# Substitutions in a minibinder against a RelE/ParE family toxin

Our target is a type II toxin-antitoxin system RelE/ParE family toxin from unclassified Actinomycetota.

Here is its sequence: MEFTATPEFLEVYTILDDPTAECVDRAIRRVLVQPDSAWARQNRVVGELGSSWLIALRCHGHDLALYWRQVEAESVELLLLLRQ

And here is the 93-residue minibinder we start from: QPEAASFEIESLDASSRELILRFVIGGRVYEMTIYLDSGGRLRAPVINDDDDDEDVLEIILRIARIFLRLLRALARSGSGFSIRFRARRRRRR

Here is the predicted structure of the unmutated complex.
Amino acid sequence: MEFTATPEFLEVYTILDDPTAECVDRAIRRVLVQPDSAWARQNRVVGELGSSWLIALRCHGHDLALYWRQVEAESVELLLLLRQ
Amino acid sequence: QPEAASFEIESLDASSRELILRFVIGGRVYEMTIYLDSGGRLRAPVINDDDDDEDVLEIILRIARIFLRLLRALARSGSGFSIRFRARRRRRR
């Protein structure tokens, strides 16, 4: 399984403090190990780019949303990371 | 860890604007590509279901954050950098 990360994802990801970034890293790992899991696919988001998935994260008191999609069977894309 | 994680910058290709990071973790070679162009991305091979590789992703991402923060600071007047992460995993199983 490969993954890519968009510039929009990376803009948020790089400004996180290390504990929050590590929390996001664990979520990324769960998506990559089990992309078909109910947890990884808890919220479907349908838009102009097709189907994507939203994961609600709670990291050290911060609420985040991780958006991702399955690009191919062996590839996922990290689309966006939002603070809520 | 006796095979302590190490990394090196393998190349910076001015024509494609790629920065290739090479990681040696547990005797395996992993390669991450950071694309500096506005159209690039981070591409990283994912550790499969082997438990030995779960820590590798966290280590690589920790080091990658250091480089990403540095590159962001350097490209502050420019926008749209992205990173492609590619691991060349040697099978040992």

Every structure and every change in binding you'll meet here is computed, not measured.

## L57I/E58D

We begin in the binder's first helix with two conservative substitutions, L57I/E58D. The starting design, our first baseline, has no reliable placement on the target, so we can't say what either residue touches. In terms of predicted binding, the pair is neither a gain nor a loss. The variant can't be placed either, and we keep the starting sequence.

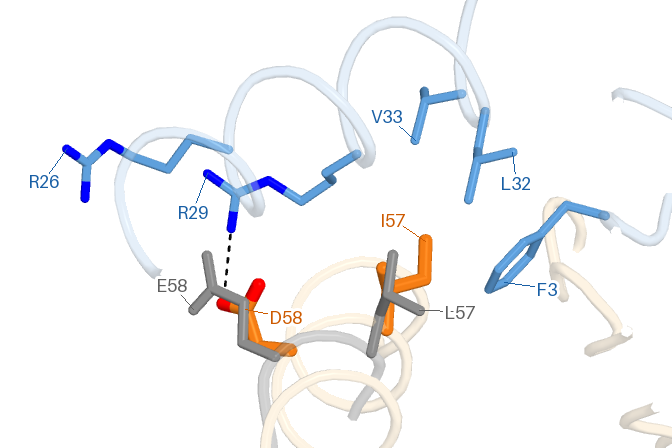
L57I/E58D near target F3, R26, R29, L32 and V33, with old side chains gray, new ones orange and target residues blue. Here and below, any dashes link polar atoms that lie close in one sampled model; only those that persist from model to model count as bonds in the text.

## V46M/L57D/F85V

Next come V46M in the binder's fourth strand, L57D in its first helix and F85V in its second, again with no contacts to go on. This variant is predicted to be a weaker binder than the baseline. It has no dependable pose, so contacts can't tell us why, and we set it aside.

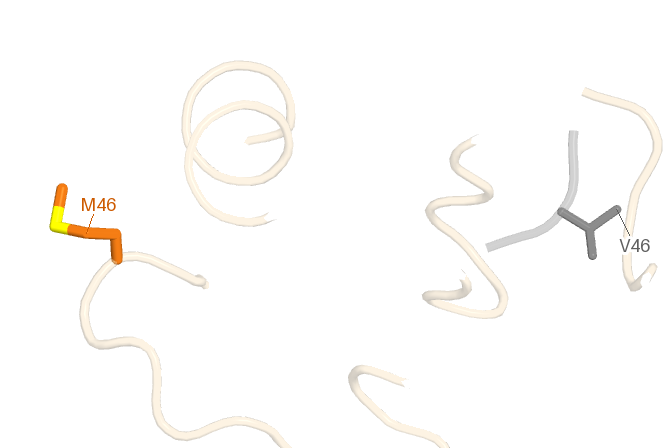
V46M, with the old binder laid onto the new pose and no target residue close enough to draw.

## A44V/E54D/L68A

Still on the unplaced starting design, A44V enlarges a side chain in the fourth strand, while E54D and L68A shorten two in the first helix. Here's the takeaway: predicted binding improves, and this becomes our baseline.

Now we have a pose to read. Binder V44 forms a backbone-to-backbone hydrogen bond with target F3 and packs against it. The backbone of binder D54 hydrogen-bonds to target R29, and A68 grazes target L10 and T14. Valine favors strands and may help the two proteins pair edge to edge, but the three substitutions arrive together, so we can't credit just one.

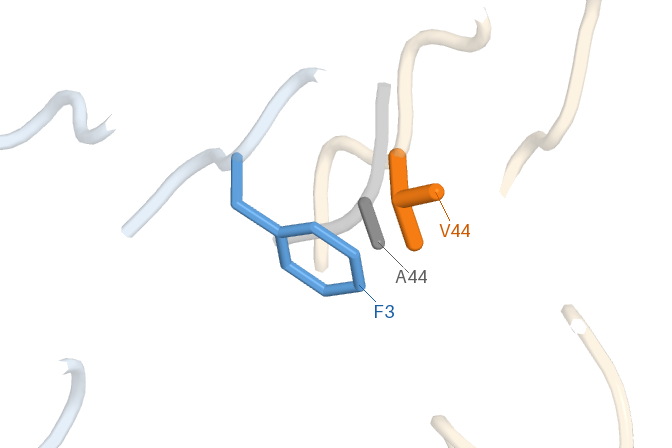
A44V beside target F3.

## E58D

In this baseline, binder E58 forms a salt bridge with target R29. E58D keeps the charge and removes one methylene. After this substitution, the binder is expected to hold the target more loosely than the baseline does. The pose becomes uncertain, perhaps because the shorter acid reaches the arginine less easily in this particular design. We keep E58.

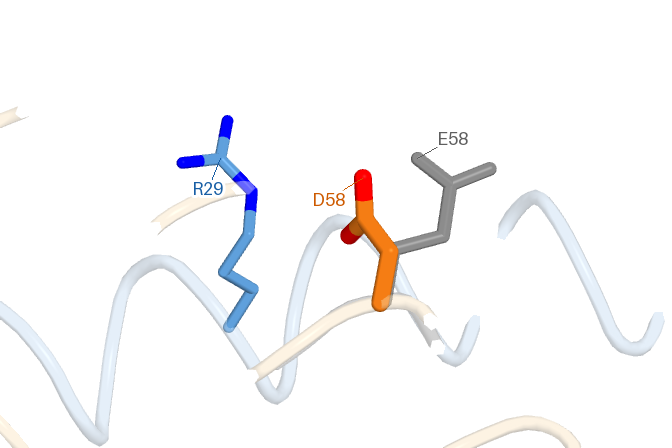
E58D beside target R29.

## I60L

I60L rearranges the branching of a first-helix side chain that makes no consistent contact with the target. What happens to predicted binding is that it drops sharply. The binder no longer has a trustworthy placement. No lost side-chain contact explains this, though the isoleucine may matter for the binder's own packing. I60 stays.

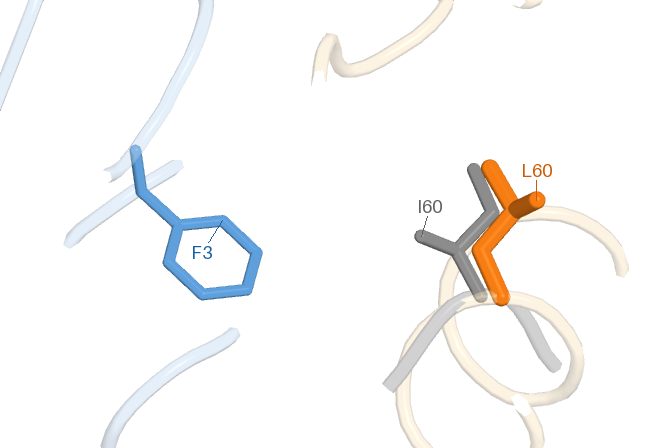
I60L near target F3.

## R72L

Farther along that helix, binder R72 lies against target L10, E11 and T14. R72L replaces it with a shorter, uncharged side chain. The model suggests that this leaves affinity far lower than before, with no settled pose. This baseline may depend on arginine's reach, or on its charge near target E11, and we retain it.

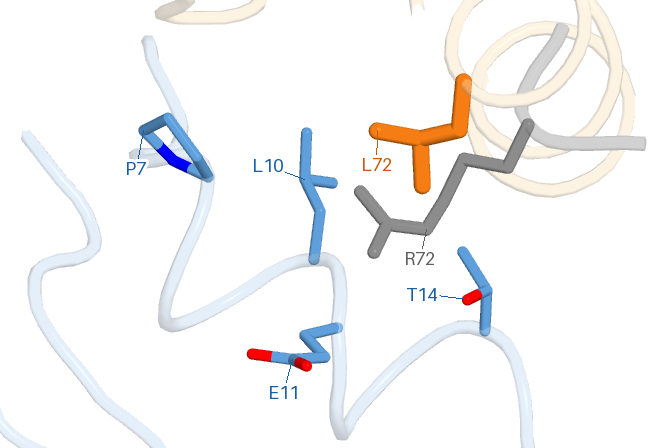
R72L among target P7, L10, E11 and T14.

## P45R

Back in the fourth strand, P45R replaces a proline that only brushes target M1 and E2. In terms of predicted binding, this is a large improvement over the baseline, and we carry it forward.

The arginine itself touches those same residues just as lightly, so look at what changes elsewhere. Binder D49 now packs against target M1, and binder D54 trades its backbone hydrogen bond to target R29 for a salt bridge. Proline lacks an amide hydrogen and restricts the backbone, so removing it plausibly lets the strand settle better along the target.

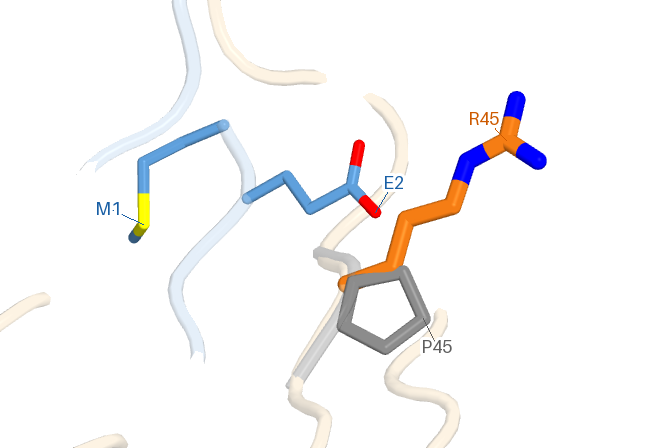
P45R beside target M1 and E2.

## A64S

Binder A64, in the first helix, makes glancing contact with target F3, and A64S gives it a hydroxyl. The variant is predicted to bind much like the baseline. Serine keeps that light touch, probably because it is still small. Elsewhere, a salt bridge forms between binder E58 and target R29, while one between binder R62 and target E22 disappears. We stay with alanine.

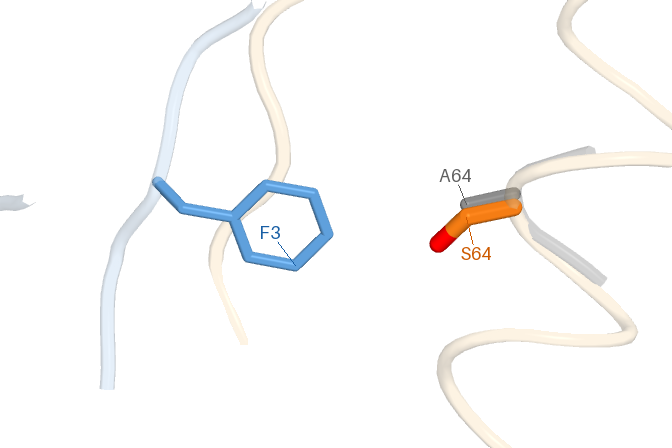
A64S beside target F3.

## R45H/I60E/L61Y

Now take R45H/I60E/L61Y. In the baseline, binder R45 skims target M1 and E2, I60 now rests on target M1, and L61 nestles among target F3, D25, I28 and R29. The takeaway here is that modelled binding deteriorates badly, so the baseline stands.

We have no reliable pose to inspect. A charge at position 60 and a bulky ring at 61 could each disturb close hydrophobic packing, but we can't separate their effects from that of the histidine.

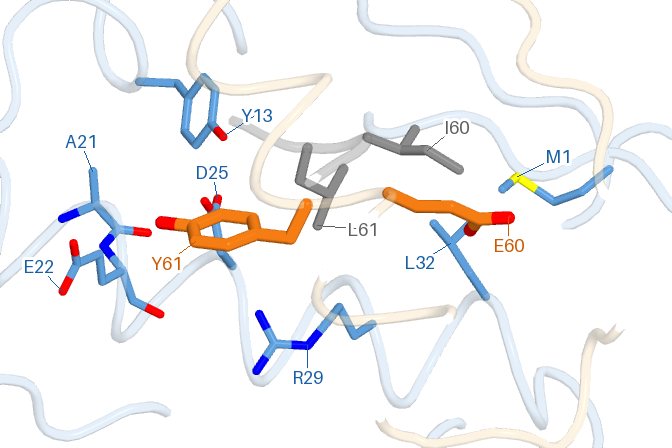
L61Y and I60E, with the variant laid onto the earlier pose, near target M1, Y13, D25, R29 and their neighbors.

## R41P/R72Y

R41P/R72Y changes two binder arginines: R41, in the fourth strand against target A5, and R72, against target L10. After these substitutions, the binder is predicted to hold on far more loosely, and we discard them.

Yet contacts persist. Binder P41 meets target P7, Y72 meets target L10 and T14, and binder R43 and R45 both gain packing against target E2. These contacts don't explain the loss. Proline may distort the strand, although tyrosine could also contribute.

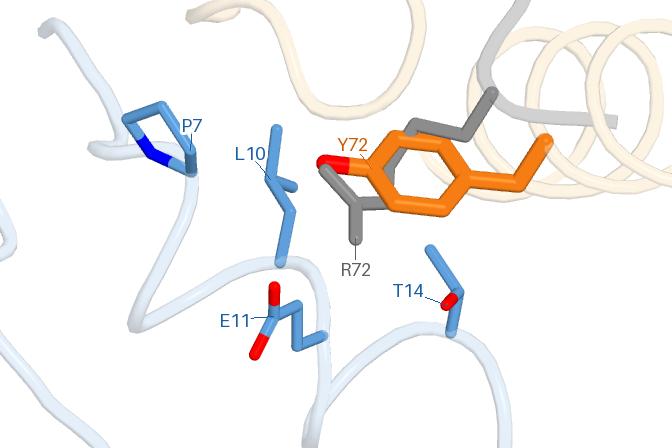
R72Y among target P7, L10, E11 and T14.

## R43Y/V44G/A64E

Binder R43 leans on target T4, V44 pairs with and packs against target F3, and A64 just reaches that same phenylalanine. With R43Y/V44G/A64E, computed binding goes down steeply, and no clear pose remains. Glycine removes valine's packing surface and loosens the strand, while glutamate brings charge toward an aromatic ring. Either could hurt, as could the tyrosine, and we keep none of them.

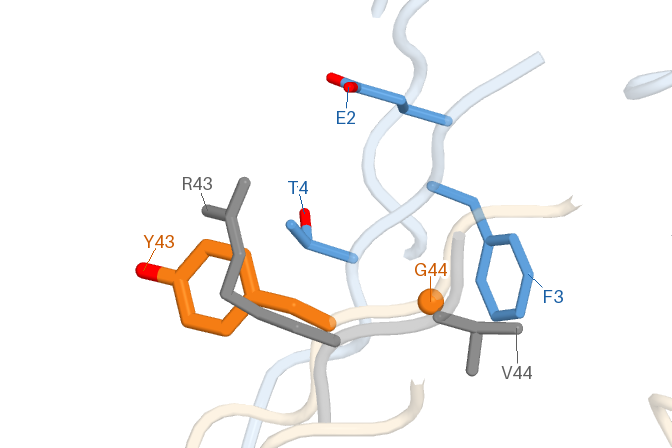
V44G and R43Y opposite target E2, F3 and T4.

## G39Q/L42V/V46P

G39Q/L42V/V46P changes one loop residue and two strand residues. Binder G39 grazes target P7. L42 shares a backbone hydrogen bond with target A5 and packs against target L10, while V46 does both with target M1. The model suggests that affinity ends up far lower, so the baseline is unchanged.

The variant can't be placed with confidence. Proline is a natural suspect because it cannot donate a backbone hydrogen bond, but this variant doesn't isolate it.

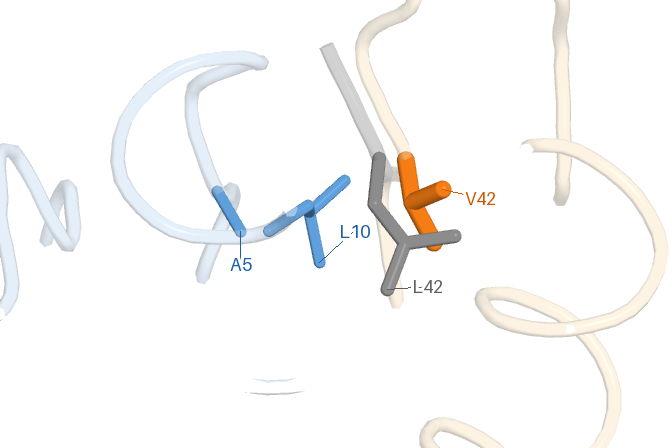
L42V beside target A5 and L10.

## D49Q/L61M

Binder D49, in a loop, packs against target M1 and hydrogen-bonds to its backbone, while L61 sits among target F3, D25, I28 and R29. For predicted binding, D49Q/L61M is neither a gain nor a loss, and we don't adopt it.

Binder Q49 has no lasting contact, whereas M61 keeps all of leucine's partners. It seems that a flexible hydrophobic side chain can fill this site and that the loop contact is dispensable, unless the two effects cancel.

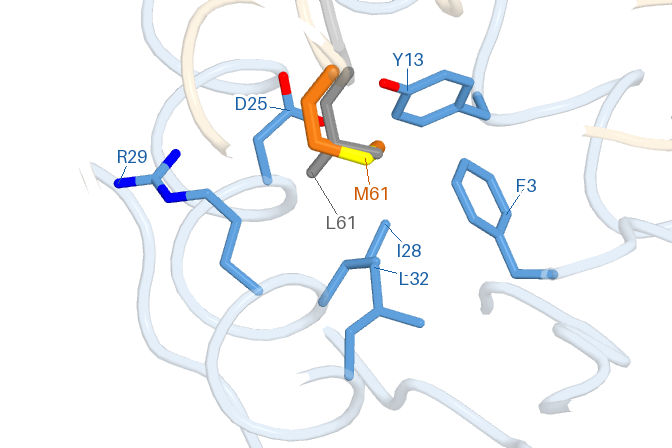
L61M among target F3, Y13, D25, I28, R29 and L32.

## V44I/D49K

V44I/D49K enlarges the binder valine lying on target F3 and reverses the charge of the aspartate that meets target M1. This variant is predicted to be a much weaker binder than the baseline, and it loses its defined pose. Isoleucine might crowd the phenylalanine, or lysine might be repelled by the amino terminus of the target chain. We leave both behind.

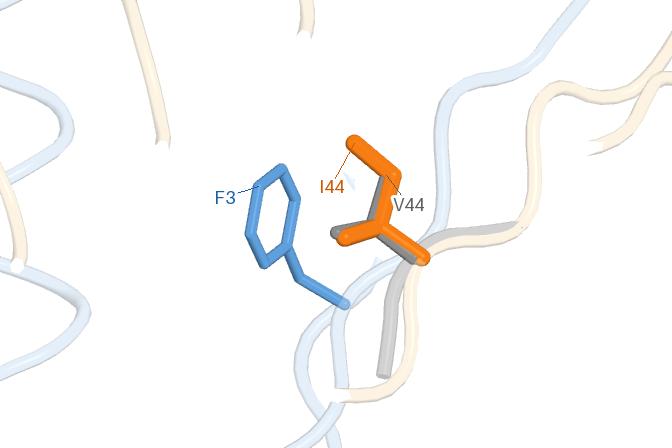
V44I beside target F3.

## Q1N/I83D

Q1N/I83D alters the binder's first residue and a position in its second helix, neither in steady contact with the target. The takeaway this time is that predicted binding improves, giving us a new baseline. Neither new residue engages the target consistently, so the contacts offer no explanation. An indirect effect on the binder's fold is possible.

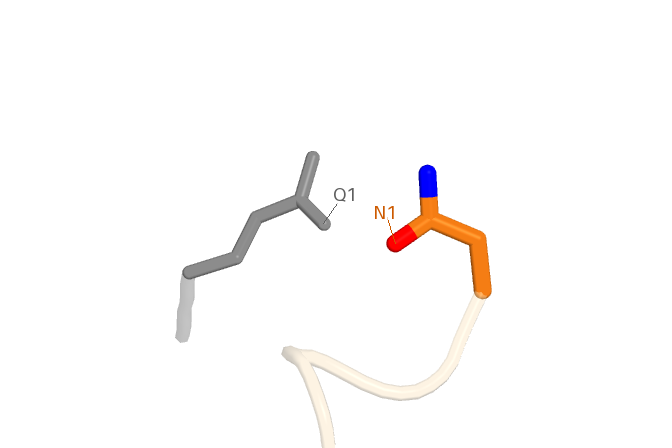
Q1N, with the old binder laid onto the new pose and no target residue near enough to show.

## G39D/R45N

In this baseline, binder G39 still grazes target P7, and R45 forms a salt bridge with target E2. After G39D/R45N, the binder is expected to hold on about as tightly as before, so we keep the baseline.

Binder D39 brushes target P7, and N45 only skims target M1 and E2. Binder L57 gains packing against target M1, while binder R62 loses its salt bridge to target E22. Arginine looks replaceable at position 45, which fits the idea that P45R helps mainly by removing proline.

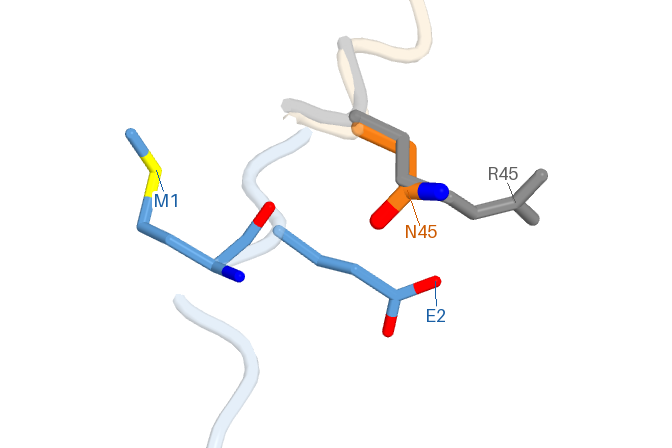
R45N beside target M1 and E2.

## R72L on the current baseline

We return to R72L, now with P45R and Q1N/I83D in place and binder R72 resting against target L10. What happens to predicted binding is that it stays put. The leucine packs against target T14 instead, and we don't carry it forward.

Remember that the same substitution is very costly on the earlier baseline. Perhaps a better-seated strand makes the interface less reliant on this end of the helix.

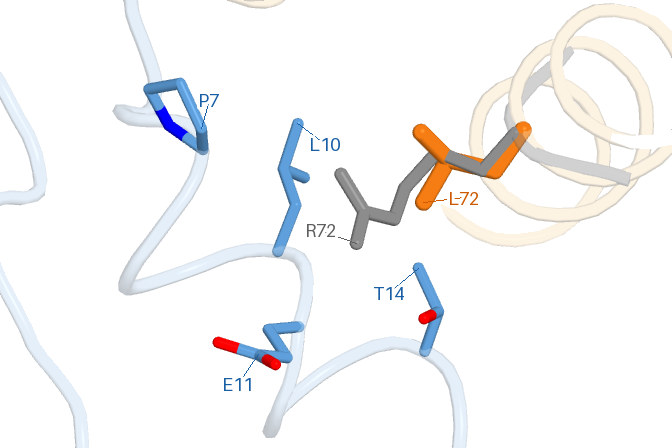
R72L near target P7, L10, E11 and T14.

## R43L/V44K

R43L/V44K replaces neighbors in the binder's fourth strand: R43, which lies on target T4, and V44, which pairs with target F3. The model puts affinity far lower than before and finds no convincing pose, so both are dropped.

Lysine probably suits the hydrophobic site poorly. Every variant that replaces V44 fares badly, whether with glycine, isoleucine or lysine, although each carries other substitutions too.

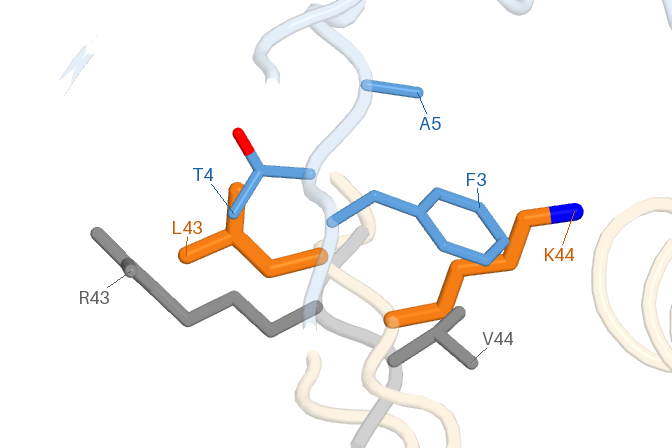
V44K and R43L, with the variant laid onto the earlier pose, opposite target F3, T4 and A5.

## L19F/E31D/E58D

L19F and E31D fall in the binder's second and third strands, where neither old residue has a stable target contact. They come with E58D, at a glutamate that now packs against target R29. In terms of predicted binding, the combination is an improvement over the baseline, and we keep it.

Binder F19 and D31 still make no regular contact, while D58 retains the packing and adds a salt bridge to target R29. That bridge may help. But E58D alone is unfavorable on an earlier baseline, so either its effect depends on context or its companions supply the gain.

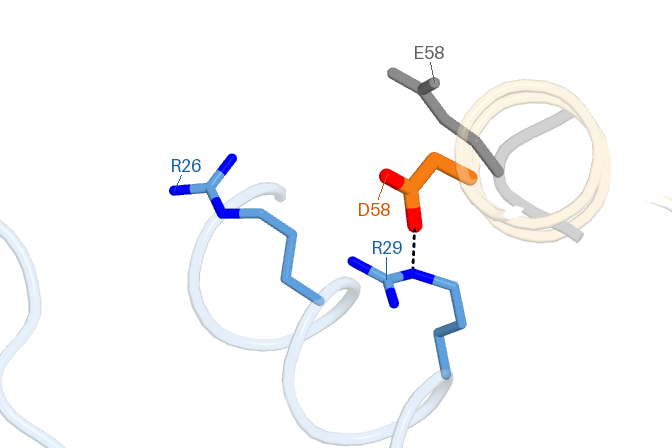
E58D beside target R26 and R29.

## The resulting design

The best design carries A44V/E54D/L68A, P45R, Q1N/I83D and L19F/E31D/E58D. It is predicted to bind far better than the start, with a confidently modelled interface.

Here is its sequence: NPEAASFEIESLDASSREFILRFVIGGRVYDMTIYLDSGGRLRVRVINDDDDDDDVLDIILRIARIFARLLRALARSGSGFSDRFRARRRRRR

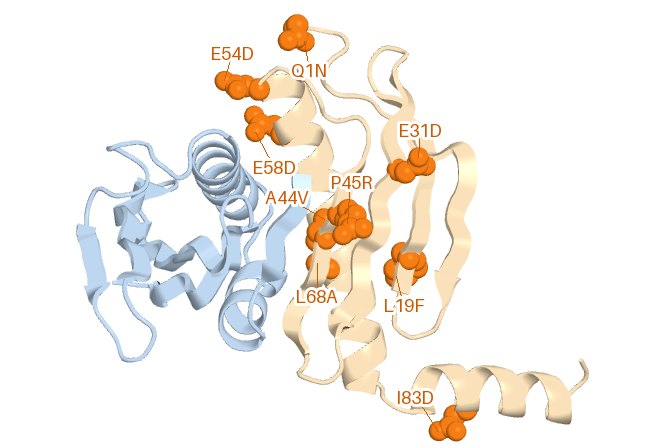
The whole final complex, with the target pale blue, the binder pale orange and side chains that differ from the start as orange spheres.

So what does this target want? First, the predictions favor a strand that pairs with its amino-terminal strand. Binder L42, V44 and V46 make backbone hydrogen bonds with target A5, F3 and M1, and their modest hydrophobic side chains pack against target L10, F3 and M1, respectively. Valine looks best suited to position 44, while position 45 accepts arginine or asparagine. Around them, binder R41 forms a salt bridge with target E77, R43 lies on target T4, and D49 meets target M1.

Second, they favor a helix with a hydrophobic center and complementary charges on either side. Leucine or methionine at binder position 61 fits among target F3, D25, I28 and R29. On one side, binder D54 and D58 form salt bridges with target R29, and L57 packs against it. On the other, binder R65 and R69 pair with target D25 and D18. R69 also hydrogen-bonds to the backbone of target T14 and L16, and binder R72 rests on target L10.

Finally, the predictions argue against proline in the pairing strand, glycine or lysine at binder position 44, acids at 60 or 64, and a bulky ring at 61, though most of those warnings come from combined substitutions. Even the mild I60L is costly where it is tried. And since R72L fares so differently on two baselines, judge each substitution in the design that will carry it.